# Refining a nanobody against a Butyricimonas N-acetyltransferase

The target is an N-acetyltransferase from Butyricimonas: MAYLYKVESIDDFEDYLKIKSDPTAIQWSGFATAPDPVKLKRHFQHLLDDCFPKGDVLVYLKDEQTGDLMGYDLMTKIDDETIESSGHSILSAHQGKGLGTILFSLLVPFARNLGYKKFTGWISENNIGSIKNVERNGFVKTSESRVVRLEAMDRVDVFYKYECIL

The starting nanobody, numbered sequentially, is: QVQLVESGGGLVQVGGSLRLSCVVSGSIDDLDRIGWYRQAPGKRREMVADIIGRGILIYAGSVKGRFTISRDNAKKTSYLQMNNVKPEDTGVYYCRLLDDATYWGQGTQVTVSS

The two are predicted to dock like this:
Amino acid sequence: MAYLYKVESIDDFEDYLKIKSDPTAIQWSGFATAPDPVKLKRHFQHLLDDCFPKGDVLVYLKDEQTGDLMGYDLMTKIDDETIESSGHSILSAHQGKGLGTILFSLLVPFARNLGYKKFTGWISENNIGSIKNVERNGFVKTSESRVVRLEAMDRVDVFYKYECIL
Amino acid sequence: QVQLVESGGGLVQVGGSLRLSCVVSGSIDDLDRIGWYRQAPGKRREMVADIIGRGILIYAGSVKGRFTISRDNAKKTSYLQMNNVKPEDTGVYYCRLLDDATYWGQGTQVTVSS
Repeated sequence: MAYLYKVESIDDFEDYLKIKSDPTAIQWSGFATAPDPVKLKRHFQHLLDDCFPKGDVLVYLKDEQTGDLMGYDLMTKIDDETIESSGHSILSAHQGKGLGTILFSLLVPFARNLGYKKFTGWISENNIGSIKNVERNGFVKTSESRVVRLEAMDRVDVFYKYECIL
Repeated sequence: QVQLVESGGGLVQVGGSLRLSCVVSGSIDDLDRIGWYRQAPGKRREMVADIIGRGILIYAGSVKGRFTISRDNAKKTSYLQMNNVKPEDTGVYYCRLLDDATYWGQGTQVTVSS
């Protein structure tokens, strides 16, 4: 069993550092190494002081039995009706267990309980697993897209916006 | 104290080109998360192009193939090359840097005329 933990204070930083130092997060950061903890803590303080009061929310996915940190989602307020999953991952040690689907099954009612009418996210057209996971949770593909260019590999990927009416 | 100053905005004809510049001054760690946003009258500010790290470039689908983001770390400057502009590209263009906090420029107006 898993639950969402809402981040509220600087005491929650050590888990944020674990997330951002995880191999999965490092791969998507475009860097070869874990982030500088001092710089990361300043960014975390900025989230607490400036972003959360404006409506952004950071949640950790935790195991109910062990308390283990398994993943996260950063939710960004887009407007009074819309909140967006702007970054999430399942920690590498916990992958392959269907936790991505579980995460969104918890996030949808969480976003609804915050009072939003729409919950959105961006998914690569090539990430079939993530597409199926969010579709099972009531998301539908929109026509909005983003083009992601991986310059070092001369590759292009297309992300589409998915939305769930709450 | 960090400041972002955009320049290069102005009037441009449909199908034309314009290059925007964002000069960053002050004490920053890097330009690893620098990007361009725009806001048309009566609309929310939207992402146009963004750089993540040293090799990931993200573009809104509406500017695909027309806009190119780049940066020059030595000059602490980001560029947005706007080609084949459309009336829908009209708006105030803002530079954004994400470092230890989020920093925004004052914006530069781009007006696309028919």

All structures and binding effects here are computed rather than measured, and they may be mistaken.

## 1. R54Q and L57W

The variant carrying R54Q and L57W ranks better than the starting design and becomes the parent for further edits. In CDR2, Arg54 only grazes the target, whereas Gln54 and neighbouring Gly55 form backbone hydrogen bonds with target Gly30. Trp57 keeps leucine's backbone bond to target Arg149 and adds packing against it, as suits a broad aromatic ring. Framework Arg44 also gains a salt bridge to target Asp79. Either edit could be responsible.

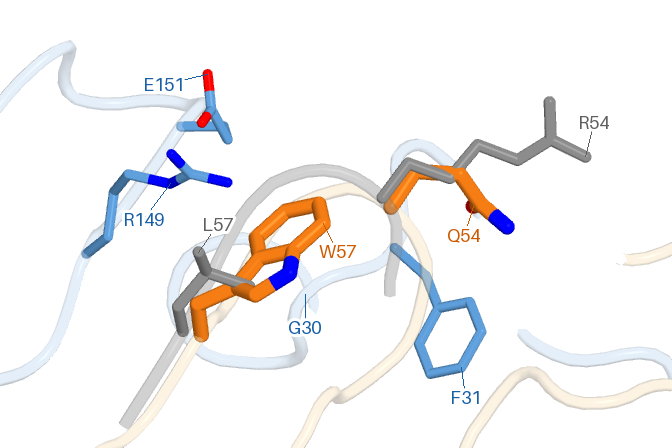
L57W and R54Q near target Gly30, Phe31, Arg149 and Glu151, with old side chains gray, new ones orange and target residues blue. The close-ups each come from a single predicted structure, whose polar contacts are dashed; the text counts only contacts that most of the models share.

## 2. I52A and Y59H

With I52A and Y59H in CDR2, the modelled interface deteriorates sharply. Ala52 loses isoleucine's light contact with target Ser29, Gly30 and Phe31, while His59 preserves the backbone bond to target Val147. Binder Asp32 stops packing against target Phe31 and Gln54 loses its bond, suggesting a looser fit around this target loop.

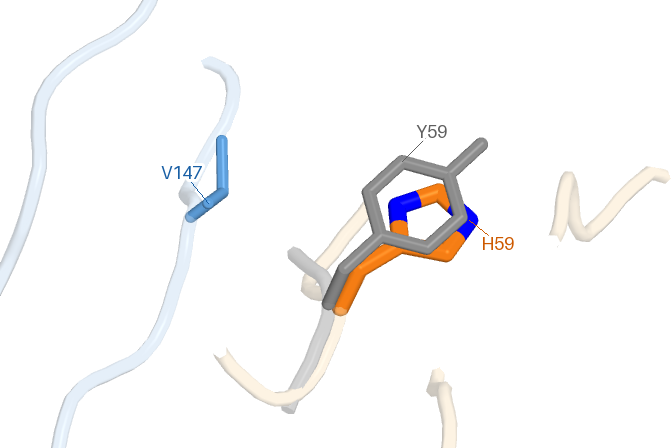
Y59H beside target Val147.

## 3. D32V and G53V

Combining D32V and G53V is predicted to impair binding severely. CDR2 Val53 rests on target Phe31, which glycine hardly reaches, but CDR1 Val32 loses most of aspartate's contact with that ring. The bonds from binder Gln54 and Gly55 to target Gly30 disappear, as does the Arg44 salt bridge. A branched side chain may distort a turn that glycine accommodates, although the edits are not tested separately.

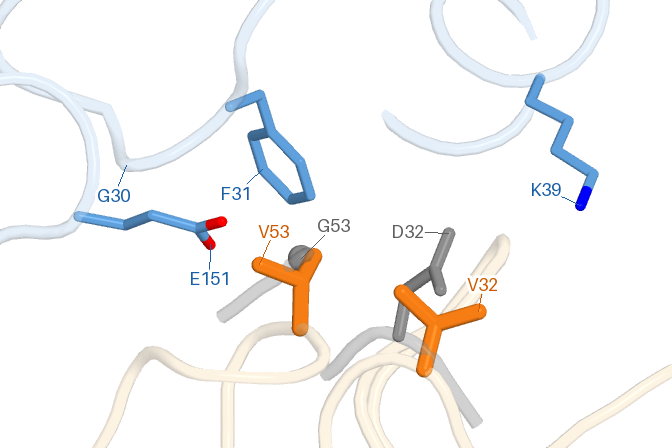
G53V and D32V near target Gly30, Phe31, Lys39 and Glu151.

## 4. G55A

G55A ranks worse than the parent. This CDR2 position keeps its backbone bonds to target Gly30 and Glu151, and the new methyl group adds packing against Gly30. The contacts do not explain the decline; perhaps the loop needs glycine's conformational freedom.

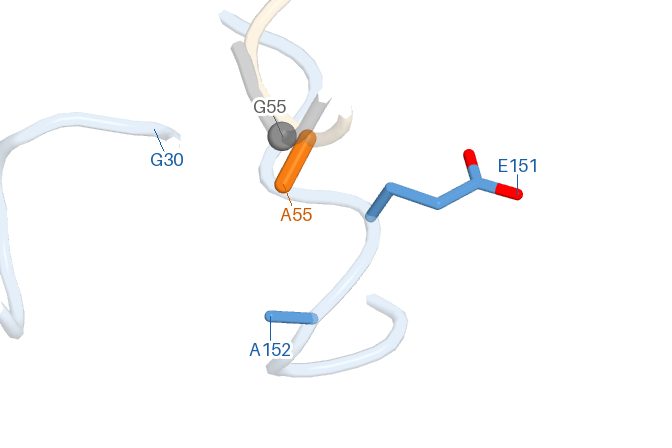
G55A beside target Gly30, Glu151 and Ala152.

## 5. Q54F and L98N

When Q54F is paired with L98N, the modelled interface deteriorates. Phe54 retains the backbone bond to target Gly30 without adding packing. In CDR3, polar Asn98 gives up leucine's contact with target His43, and Thr102 loses its backbone bond to target His46. The visible losses lie in CDR3, but Phe54 may also contribute.

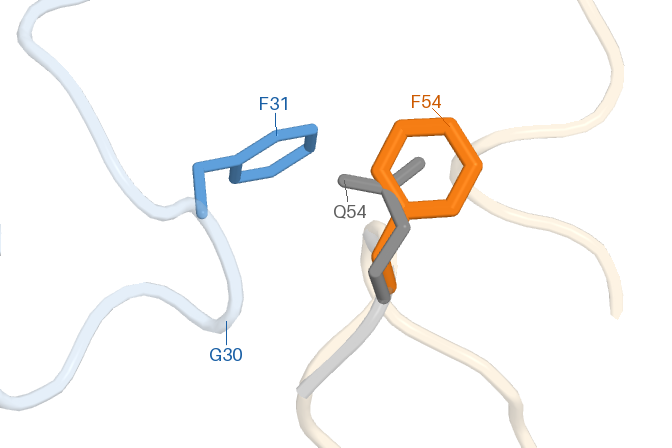
Q54F beside target Gly30 and Phe31.

## 6. I58R and T102S

The I58R and T102S variant ranks far worse. It cannot be placed reliably on the target, so only the parent offers clues. There, CDR2 Ile58 lies against target Arg146 and Val148, and CDR3 Thr102 hydrogen-bonds to target His46. Arginine at 58 would put a positive charge beside another, a plausible liability.

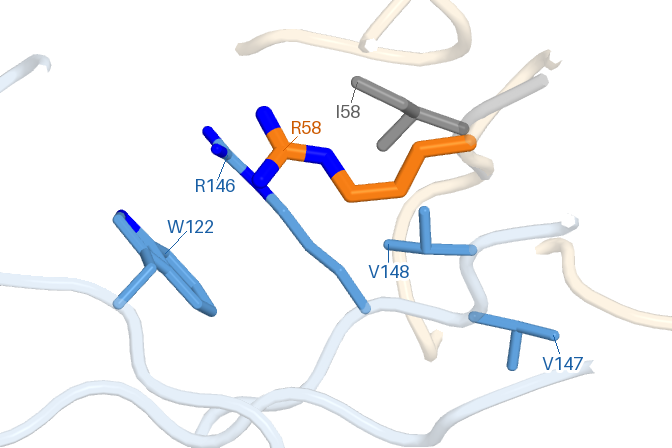
I58R, superimposed on the parent's pose, near target Trp122, Arg146, Val147 and Val148.

## 7. D32M and A101Y

Together, D32M and A101Y are predicted to impair binding greatly. In the parent, Asp32 contacts target Phe31, and CDR3 Ala101 fits against target His46. The larger replacements might crowd these rings, but the variant's binding geometry is too uncertain to tell.

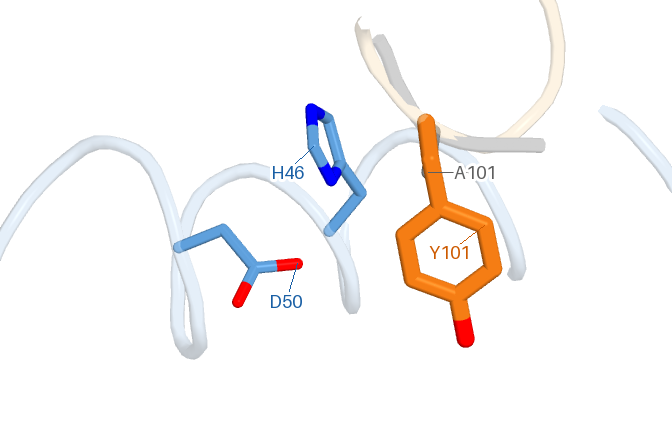
A101Y with target His46 and Asp50.

## 8. R33Y and Y59N

R33Y with Y59N ranks far worse than the parent. CDR1 Arg33 originally leans on target Phe31, and Tyr59 pairs its backbone with target Val147. Asparagine favors extended strands less than tyrosine does and might weaken that pairing, though no dependable model of the complex emerges.

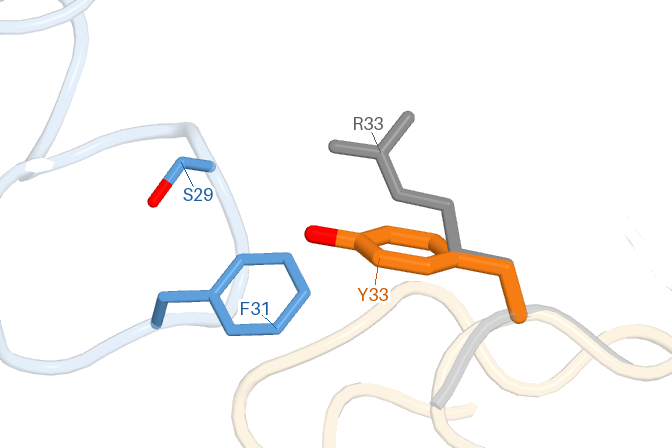
R33Y, superimposed on the parent's pose, near target Ser29 and Phe31.

## 9. I56K

With I56K, the modelled interface improves, and this variant becomes the parent. CDR2 Lys56 preserves isoleucine's packing against target Gly30 and Leu150, reaches target Val148, and hydrogen-bonds to the backbone of target Trp28. Binder Ile52 also settles against target Phe31. Lysine probably suits the site because its hydrocarbon stem packs while its amino group reaches a backbone carbonyl.

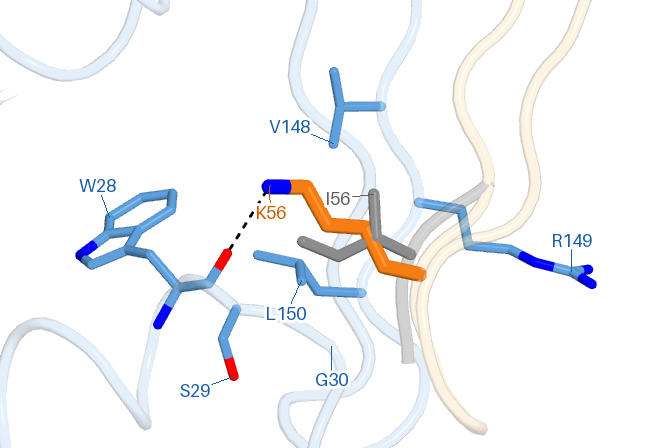
I56K among target Trp28, Gly30, Val148 and Leu150.

## 10. R33N and L98F

The edits R33N and L98F are predicted to impair binding. Leu98 only brushes target His46 in this parent, whereas Phe98 packs against both His43 and His46. The shorter Asn33, however, loses arginine's contact with target Phe31. Added packing in CDR3 is not enough to make the pair favorable.

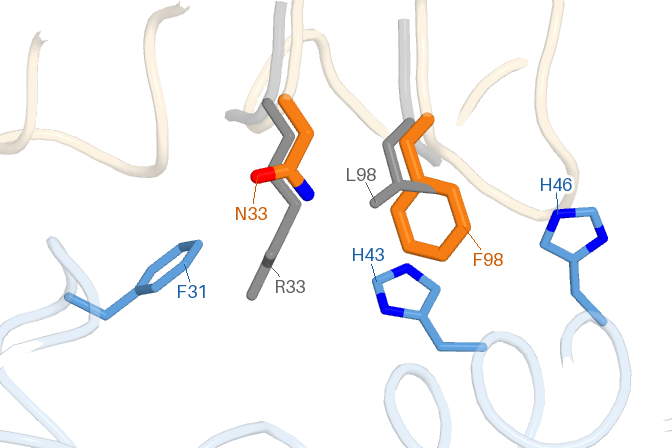
L98F and R33N near target Phe31, His43 and His46.

## 11. D100E

D100E ranks about level with the parent and is not kept. CDR3 Asp100 only skims target Arg42, while the longer glutamate forms a salt bridge with it. Binder Thr102 meanwhile loses its hydrogen bonding to target His46, so gain and loss may cancel.

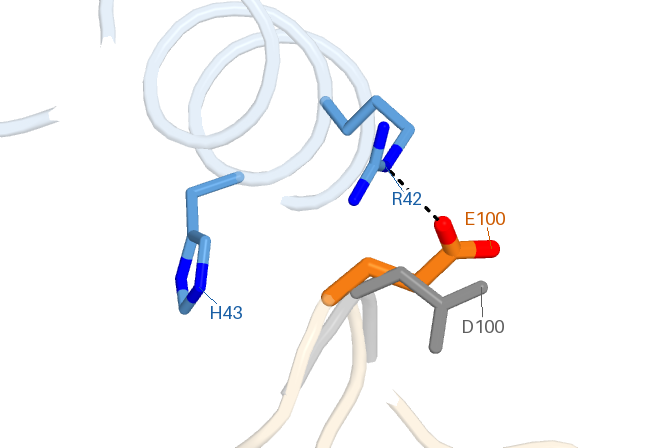
D100E beside target Arg42 and His43.

## 12. K56E and Y59F

After K56E and Y59F, the modelled interface deteriorates greatly. Glu56 abandons lysine's contacts with target Trp28, Val148 and Leu150, instead meeting target Phe31, Glu151 and the backbone of Ala32. Phe59 keeps its backbone bond, but binder Asp32, Arg33 and Gln54 lose their hold on the target loop. Charge reversal is a plausible cause, since glutamate cannot donate lysine's hydrogen bond, but it is not isolated here.

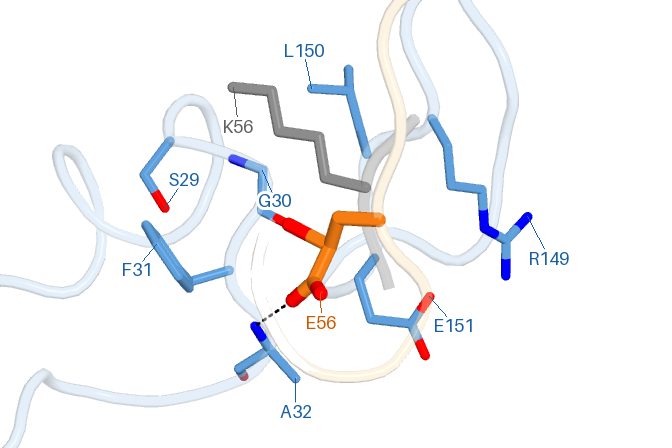
K56E among target Gly30, Phe31, Ala32, Leu150 and Glu151.

## 13. G53Y and D100I

The variant with G53Y and D100I ranks far worse. Tyr53 gains packing against target Phe31 as binder Asp32 and Arg33 lose theirs, and Gln54 loses its bond to target Gly30. Ile100, like aspartate, makes only marginal contact. As in variant 3, bulk at 53 may displace its neighbours.

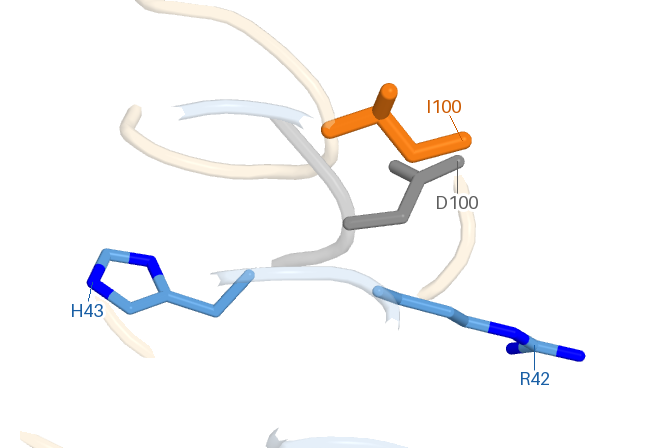
D100I beside target Arg42 and His43.

## 14. D99H and A101H

D99H and A101H leave predicted binding essentially unchanged, and the parent stays. In CDR3, position 99 remains peripheral, and His101 contacts target His46 as alanine does. Binder Asp29 switches its salt bridge from target Arg42 to Lys39, and Trp57 changes packing partners, apparently an even exchange.

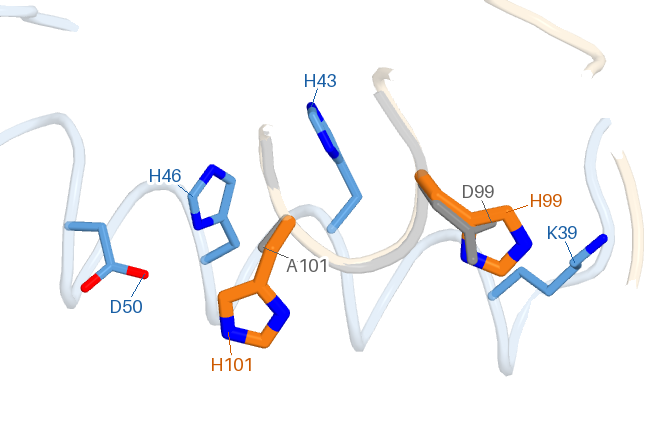
A101H and D99H near target Lys39, His43, His46 and Asp50.

## 15. K56L and L98S

K56L combined with L98S is predicted to impair binding. Leu56 still touches target Gly30 but lacks lysine's bond to target Trp28 and its packing against Val148 and Leu150. Ser98 makes no lasting contact, and binder Thr102 loses a hydrogen bond to target His46. Both sites may contribute.

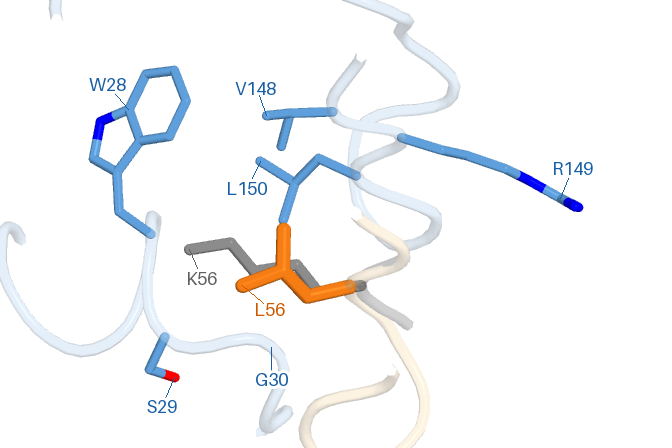
K56L among target Trp28, Gly30, Val148 and Leu150.

## 16. R33Q

R33Q ranks about the same as the parent and is not carried forward. Glutamine retains little of arginine's packing against target Phe31, so that contact seems dispensable. Its loss alone is therefore unlikely to explain variant 10.

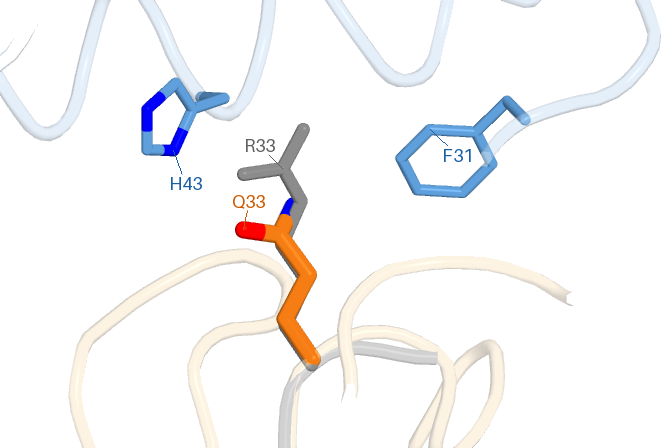
R33Q near target Phe31 and His43.

## 17. D29N and Y59W

D29N and Y59W are predicted to improve binding, and both are kept. Trp59 maintains the backbone bond to target Val147 and adds packing against this nonpolar residue. CDR1 Asn29 gives up aspartate's contact with target Lys39 and its salt bridge to target Arg42, which binder Asp100 takes over. The gain could reflect the larger ring, the rearranged charges or both.

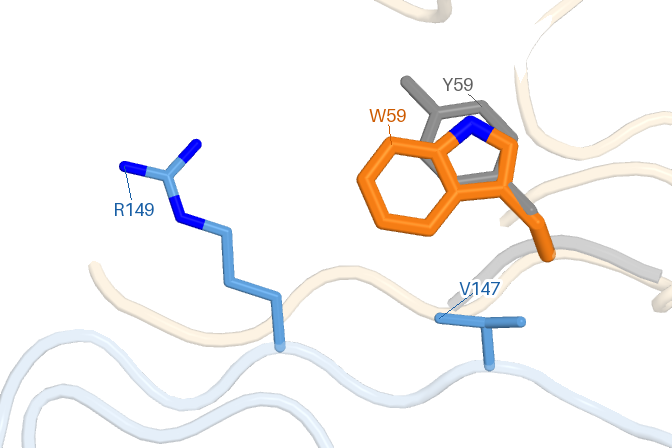
Y59W beside target Val147 and Arg149.

## What the predictions favor

Variant 17 is the best overall and ranks far better than the start, with a confidently modelled interface. It carries D29N, R54Q, I56K, L57W and Y59W: QVQLVESGGGLVQVGGSLRLSCVVSGSINDLDRIGWYRQAPGKRREMVADIIGQGKWIWAGSVKGRFTISRDNAKKTSYLQMNNVKPEDTGVYYCRLLDDATYWGQGTQVTVSS

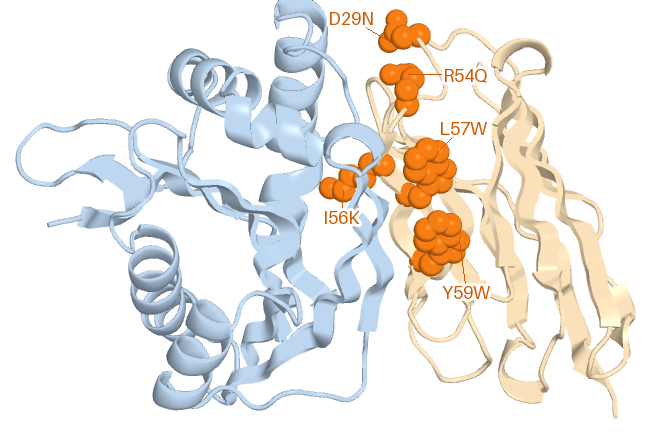
The final complex, with the target pale blue, the binder pale orange and side chains that differ from the start as orange spheres.

The predictions favor a CDR2 whose backbone pairs with the target strand at Val147 and Arg149 and with the loop at Gly30. Its preferred side chains add to those bonds: lysine at 56 for packing and hydrogen bonding, and tryptophan at 57 and 59, though each tryptophan arrives with another edit. Nonpolar Ile58 covers target Arg146 and Val148.

Around this core, acidic binder residues Asp30, Asp32 and Asp100 meet target Lys39 and Arg42, and framework Arg44 pairs with target Asp79. Binder Leu98 and Thr102 offer packing and a hydrogen bond to target His43 and His46, respectively.

The models favor keeping glycine at 55. On the less direct evidence of paired edits, they also discourage bulk at 53, negative charge at 56, positive charge at 58, nonpolar replacements at 32 and smaller polar residues at 59 or 98.